Target, ComA operon protein 2 from Actinomycetota (possibly one domain of it): MEIDPKNFPRDGFLELLGVEVIDLTPERCEVRLEINDTHHQPYGIVHGGVYCTLAESAASVGAVMAIGGKPAVGMSNHTDFLRSMREGTITAVATPIHVGRSSQLWEVDMTDQEGRKVAQSKVRLFNLPDGVAD

Starting nanobody: QVQLVESGGGLVQAGGSLRLSCAASGLKFILYNMGWFRQAPGKEREFVAAIILGGITKYADSVKGRFTISRDNSKNTQYLQMNSLKPEDTAVYYCAAVNLLPRMREERIHYWGQGTQVTVSS

This is the structural model for those sequences.
Amino acid sequence: MEIDPKNFPRDGFLELLGVEVIDLTPERCEVRLEINDTHHQPYGIVHGGVYCTLAESAASVGAVMAIGGKPAVGMSNHTDFLRSMREGTITAVATPIHVGRSSQLWEVDMTDQEGRKVAQSKVRLFNLPDGVAD
Amino acid sequence: QVQLVESGGGLVQAGGSLRLSCAASGLKFILYNMGWFRQAPGKEREFVAAIILGGITKYADSVKGRFTISRDNSKNTQYLQMNSLKPEDTAVYYCAAVNLLPRMREERIHYWGQGTQVTVSS
Repeated sequence: MEIDPKNFPRDGFLELLGVEVIDLTPERCEVRLEINDTHHQPYGIVHGGVYCTLAESAASVGAVMAIGGKPAVGMSNHTDFLRSMREGTITAVATPIHVGRSSQLWEVDMTDQEGRKVAQSKVRLFNLPDGVAD
Repeated sequence: QVQLVESGGGLVQAGGSLRLSCAASGLKFILYNMGWFRQAPGKEREFVAAIILGGITKYADSVKGRFTISRDNSKNTQYLQMNSLKPEDTAVYYCAAVNLLPRMREERIHYWGQGTQVTVSS
């Protein structure tokens, strides 16, 4: 298959998954995902990687806001999968555990559309030095 | 209801400058990456510039070095400073808003402004 670079999809990973920020303050980031077929693993439940991605996204946005809009990048992501899902909406809420000069630690709680806990994460981020491209 | 209202367009001589503004209402501004697209007569609408999470700016190659995007969250407004304007910059310029996580692509835009005409004469 020949791929034309002009026609190659330019959507990022989060755009392909459909992750949206619902609420944002320096102390809280809420993201949401409406489950569709692209989120499923072969047995028809939501792929564990989707929860990891939601946690990373919520924590990263929150971390940037916590340091005044400056960039931060993920260092580690530990996600526990607590309840499987097939359909519905996943809501991920990130709150800070520690916001330091060079790094941050965020906790992310994920619930289904009925408020049941489906996953939980700890995400550590590195605060990038001032820079244009990062 | 969400409104994006552009201003600052007009007629300018080649080599001149204009500053476009886009004021947003009816949305929580901080939740959106902001950008500009443009459409010249007989052409498809094309990406011009975006300012995304982290203060990162992106530019189309044709405007890099000449245009500067910025935003003021306290005024719910984004700006496009256009310097060294050329006749090929003539187009309708559209303000665009997309949720923080999606990339600034035309098919992913949540809200569009009505557009403002920029005309650069020889």

The target site combines a strand carrying Glu20 to Leu24, hydrophobic helix residues including Val61, Val64 and Met65, and a charged stretch around Arg10, Asp11 and Glu15. Numbering is sequential along each chain, not by an antibody scheme, and all mutations are in the binder. Every structure and effect on binding here is computed from a model of the interface, not measured.

What does Asn99Val do in CDR3, where asparagine lies against target Glu20 and Val21 and hydrogen-bonds to the Val21 backbone?

Prediction: The variant ranks worse than the starting design, which stays. Its pose is uncertain, but valine's side chain cannot form that hydrogen bond, a likely cost.

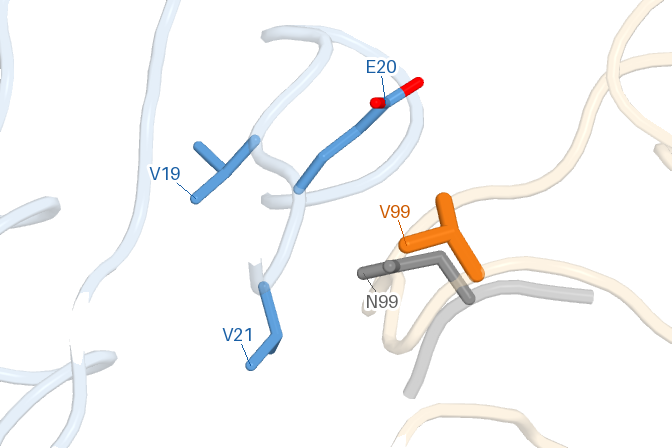
Asn99Val laid onto the earlier pose, with the old side chain gray, the new one orange and target Val19, Glu20 and Val21 blue. Only one of the repeated predictions is pictured each time, with dashes for its possible hydrogen bonds; the discussion ignores those that don't recur across predictions.

Ile56 in CDR2 only grazes target Asp134. How does Ile56Leu fare?

Prediction: It ranks about the same and is not kept. No reliable pose emerges, though a similar side chain at a marginal contact plausibly matters little.

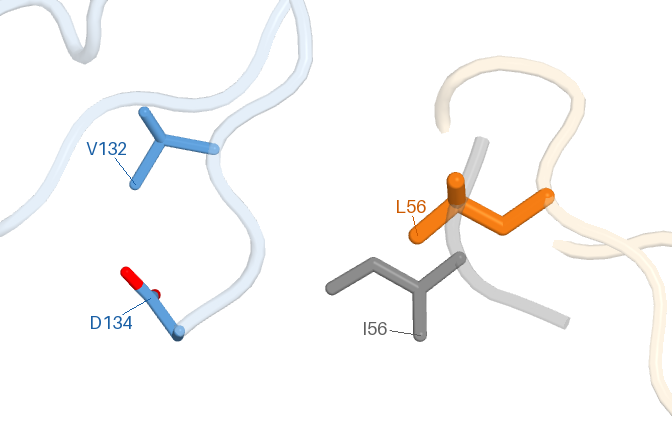
Ile56Leu with target Val132 and Asp134.

Pro102 in CDR3 rests against target Glu15. What follows from Pro102Lys?

Prediction: The variant ranks better and becomes the best design so far. Lysine keeps the Glu15 contact and reaches target Glu20 to form a salt bridge. That pairing probably outweighs binder Arg105's lost packing against target Asp11.

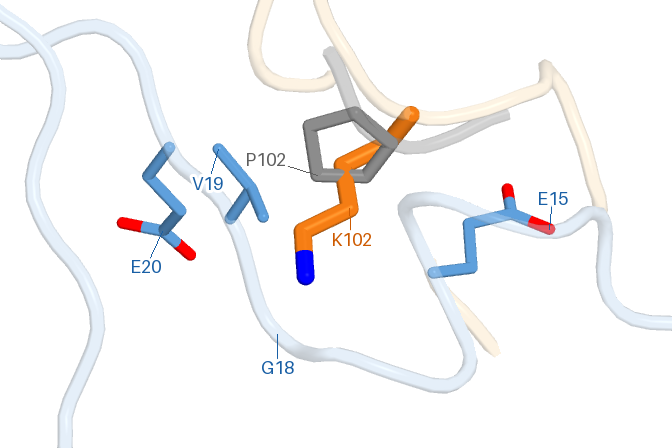
Pro102Lys with target Glu15, Val19 and Glu20.

What happens with Leu53Lys, at a CDR2 leucine that sits on target Val61 and Val64?

Prediction: Binding is predicted to weaken, so leucine stays. The variant cannot be placed with confidence; a charge probably suits this hydrophobic helix surface poorly.

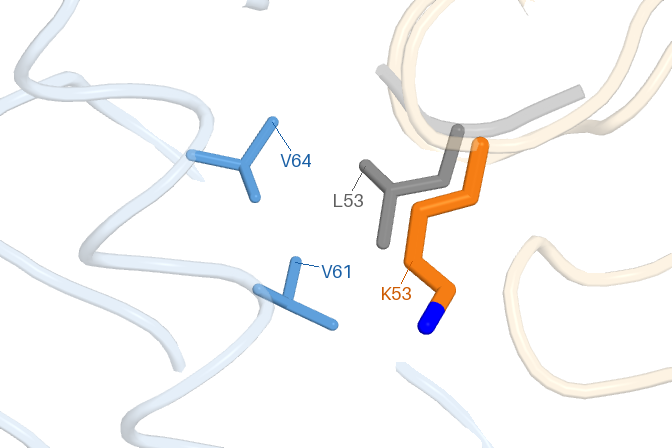
Leu53Lys with target Val61 and Val64.

Leu31 in CDR1 lies along target Val21, Ile22 and Asp23. How does Leu31Asn compare?

Prediction: It ranks worse and is dropped. The new contacts are uncertain, but a polar amide likely covers this strand less well than leucine does.

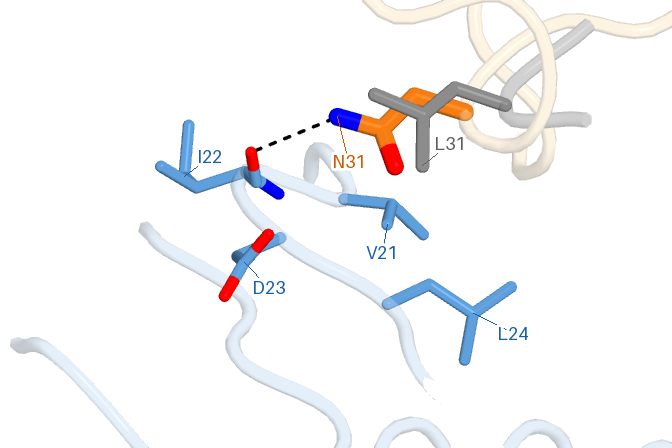
Leu31Asn with target Val21 to Leu24.

What about Leu53Val, Ile56Asn and Arg108Ser together? Leu53 meets target Val61 and Val64, Ile56 has no consistent partner, and Arg108 in CDR3 forms a salt bridge with target Asp11.

Prediction: The combination ranks worse and is set aside, with no dependable pose. Losing the salt bridge or shortening residue 53 could be responsible, but the effects cannot be separated.

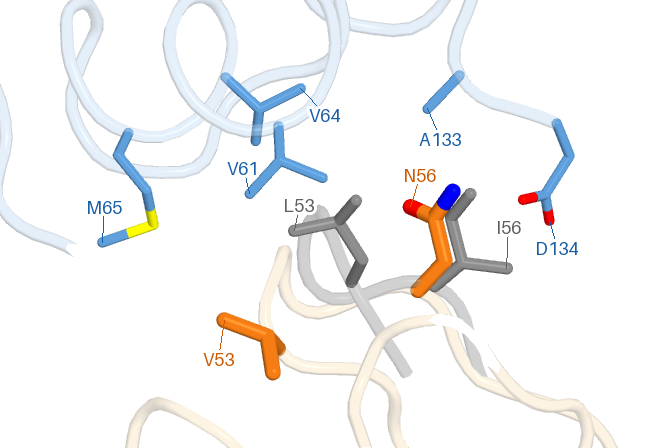
Leu53Val and Ile56Asn laid onto the earlier pose, with target Val61, Val64, Met65 and Asp134.

How do Lys28Tyr, Leu31Lys and Asn99Arg fare together? Lys28 in CDR1 pairs with the charge of target Asp23, Leu31 covers target Val21 to Asp23, and Asn99 bonds to the Val21 backbone.

Prediction: This variant ranks far worse and is discarded. Its placement is unresolved. Disturbing several holds on the same strand probably explains the drop, though no single mutation can be blamed.

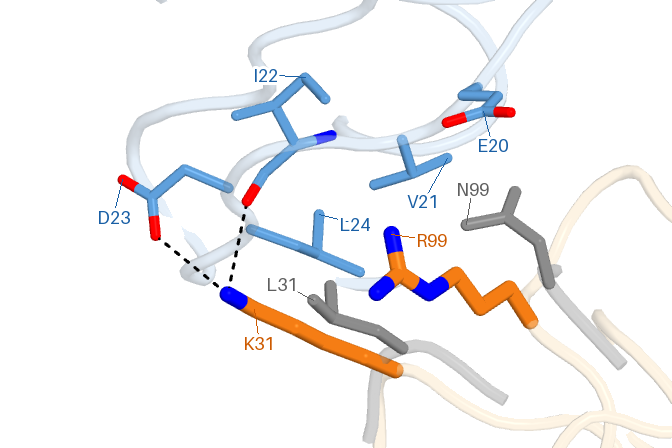
Leu31Lys and Asn99Arg with target Glu20 to Leu24.

What does Leu31Ile do to the leucine's fit against target Val21, Ile22 and Asp23?

Prediction: It is predicted to strengthen binding greatly and joins Lys102 in the best design so far. Isoleucine touches the same residues, so the contacts do not explain the gain. Branching nearer the backbone may fit the strand more snugly.

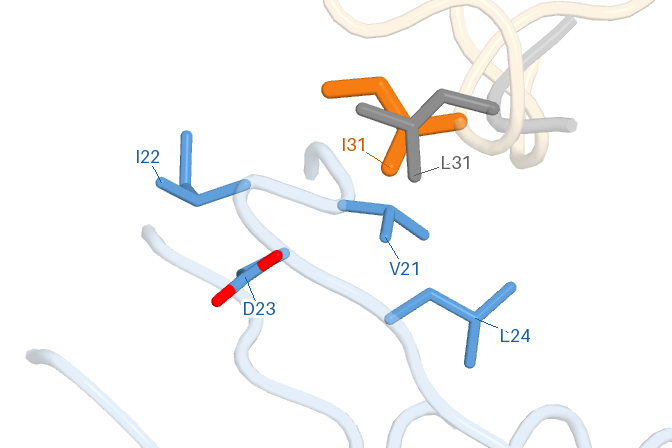
Leu31Ile with target Val21 to Leu24.

Gly54 in CDR2 brushes target Val64 and Gly69. What is the effect of Gly54Asp?

Prediction: The variant ranks worse, and glycine stays. Aspartate finds no stable partner, although binder Arg103 gains contact with target Phe8. The loop may need glycine's flexibility or tolerate an unpaired charge poorly.

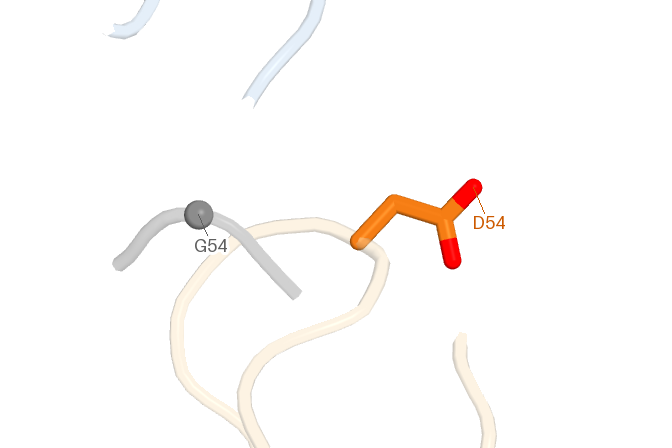
Gly54Asp with the old binder laid onto the new pose and no target residue near enough to draw.

What comes of combining Ile30Val, Leu53Met and Leu101Thr? Ile30 in CDR1 contacts target Leu24 and Met65, Leu53 meets target Val61 and Val64, and Leu101 in CDR3 nestles against target Leu14 and Val19 to Val21.

Prediction: The ranking is essentially unchanged, and the variant is not kept. Val30 retains its partners, Met53 loses Val64, and Thr101 gives up Val21 but hydrogen-bonds to the Val19 backbone. Binder Arg108 gains a salt bridge with target Glu15, while binder Arg103 and Arg105 shed contacts. Gains and losses may cancel.

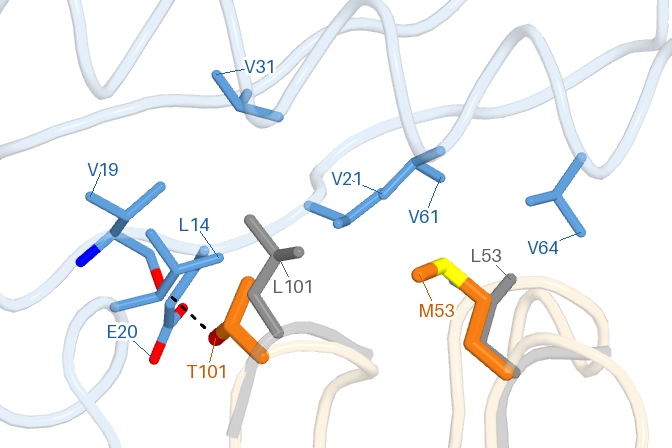
Leu101Thr and Leu53Met with target Leu14, Val19, Val21, Val61 and Val64.

Leu100 in CDR3 makes only light contact with target Val21, Leu24 and Val61. How does Leu100Tyr rank?

Prediction: It ranks far worse, so leucine remains. Tyrosine does settle against Leu24, which leaves the drop unexplained by contacts alone. Its ring may be too bulky for the space.

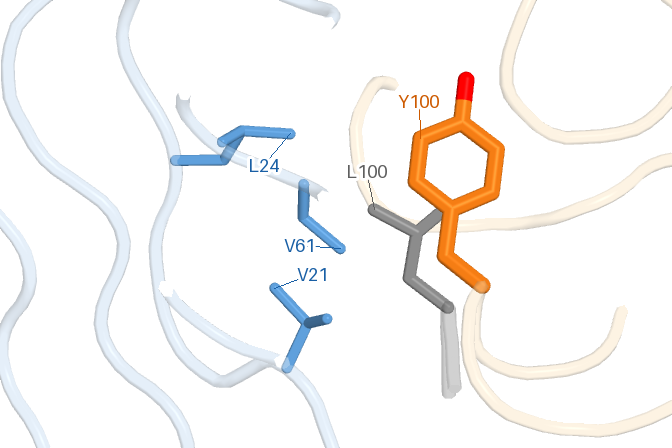
Leu100Tyr with target Val21, Leu24 and Val61.

What do Leu53Met, Lys58Gly and His110Asp do together? Leu53 rests on target Val61 and Val64, Lys58 in CDR2 has no lasting target contact, and His110 in CDR3 skims target Glu20.

Prediction: The variant ranks better, and all three mutations carry forward. Met53 holds both valines, Gly58 lightly touches target Ile3, and Asp110 sits near the like charge of Glu20. Binder Arg103 and Arg105 gain packing with target Phe8, while Lys102 loses its packing with Glu20 and Arg105 its bond to the target Arg10 backbone. The Phe8 contacts may help, but no one mutation can take the credit.

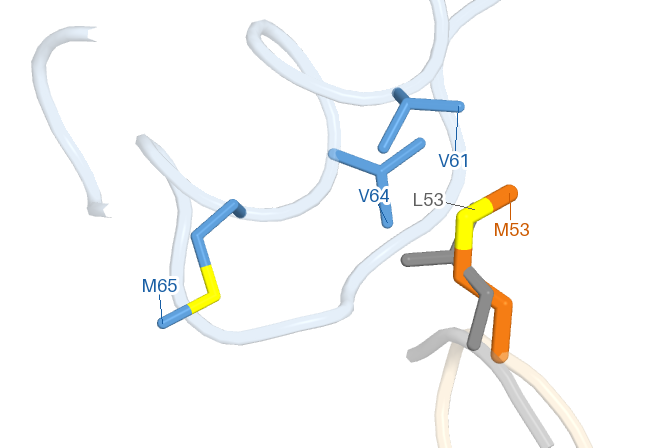
Leu53Met with target Val61, Val64 and Met65.

Arg103 in CDR3 leans on target Phe8 and Glu15, hydrogen-bonds to the target Arg10 backbone, and bonds to Glu15 through its own backbone. What does Arg103Lys change?

Prediction: Modelled binding weakens, and arginine stays. Lysine merely grazes target Pro9 and Glu15, and binder Arg105 loses its salt bridge with target Asp11. New links from binder Thr57 to target Ile3 and binder Arg108 to Glu15 apparently do not compensate. Arginine's broad, hydrogen-bonding tip seems to matter beyond its charge.

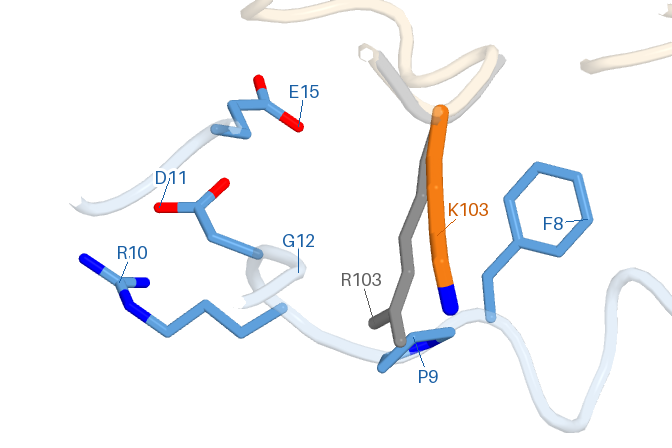
Arg103Lys with target Phe8 to Gly12 and Glu15.

How does a variant with Lys28Asn, Asn99His and Leu100Tyr compare? Lys28 pairs with target Asp23, Asn99 bonds to the target Val21 backbone, and Leu100 brushes target Val21, Leu24 and Val61.

Prediction: It ranks far worse and is dropped. The binder adopts a different pose, with Asn28 bonding to the backbone of target Val19 and Val21, His99 lacking a steady partner, and Tyr100 against target Val61 and Val64. Leu100Tyr probably contributes, given its earlier result alone.

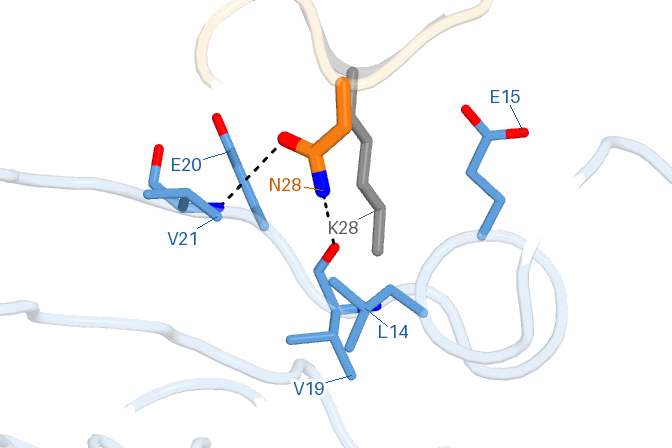
Lys28Asn with the old binder laid onto the new pose, showing target Leu14, Glu15 and Val19 to Val21.

What does Asn99Glu do where asparagine contacts target Glu20 and bonds to the target Val21 backbone?

Prediction: Binding is predicted to weaken sharply, so asparagine stays. Glutamate puts a negative charge beside Glu20, the pose shifts, and binder Leu101 and Arg103 lose contacts, although Arg108 gains a salt bridge with target Glu15. Repulsion and the missing hydrogen-bond donor are likely causes.

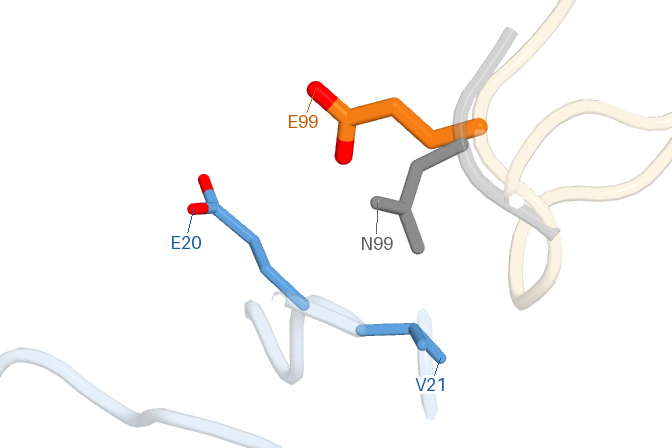
Asn99Glu with target Glu20 and Val21.

Gly58 just reaches target Ile3. What results from Gly58Val?

Prediction: The variant ranks worse and is not kept. Valine makes fuller contact with Ile3, which does not explain the loss. Its branched side chain may constrain the binder's backbone.

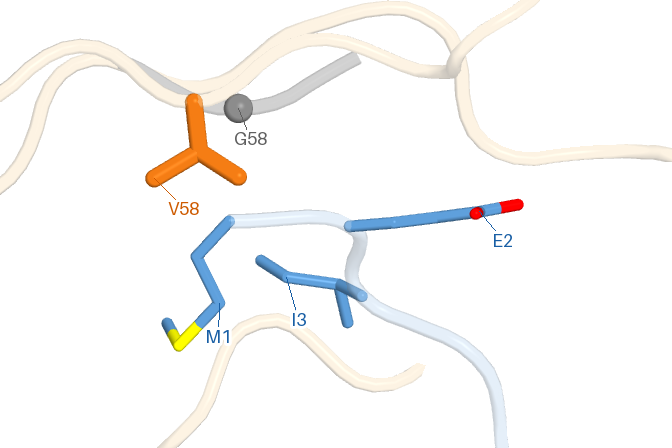
Gly58Val with target Met1, Glu2 and Ile3.

Thr57 in CDR2 also makes glancing contact with target Ile3. How does Thr57His fare?

Prediction: It ranks worse, and threonine remains. His57 forms backbone-to-backbone hydrogen bonds with target Met1 and Ile3, so the contacts offer no clear reason for the decline.

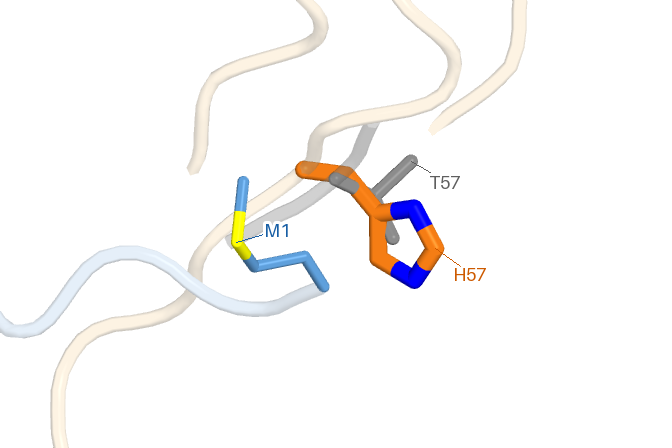
Thr57His with target Met1.

The best design overall carries Leu31Ile, Leu53Met, Lys58Gly, Pro102Lys and His110Asp. It ranks far better than the start, and its interface is predicted with confidence.

Final sequence: QVQLVESGGGLVQAGGSLRLSCAASGLKFIIYNMGWFRQAPGKEREFVAAIIMGGITGYADSVKGRFTISRDNSKNTQYLQMNSLKPEDTAVYYCAAVNLLKRMREERIDYWGQGTQVTVSS

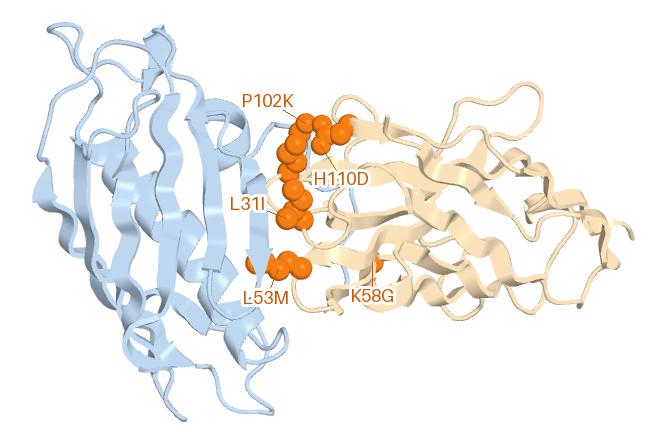
The final complex, with the target pale blue, the binder pale orange and side chains that differ from the start as orange spheres.

The predictions favor a binder that covers the target's Glu20 to Leu24 strand with aliphatic side chains, especially Ile31, alongside Leu101, while Asn99 donates a hydrogen bond to the strand's backbone. Hydrophobic residues at binder positions 30 and 53 suit the helix bearing Val61, Val64 and Met65. Around these, the predictions favor positive side chains facing target acids: Lys28 at Asp23, Lys102 near Glu15, and Arg105 and Arg108 at Asp11. At position 103 they prefer arginine to lysine. Met53, Gly58 and Asp110 improve the ranking as a group, with their individual shares unknown.

They disfavor asparagine at 31, lysine at 53, aspartate at 54, tyrosine at 100 and every replacement tried for Asn99. Added contact with the target's N-terminus through His57 or Val58 also ranks worse, so a new contact alone is no assurance of stronger predicted binding.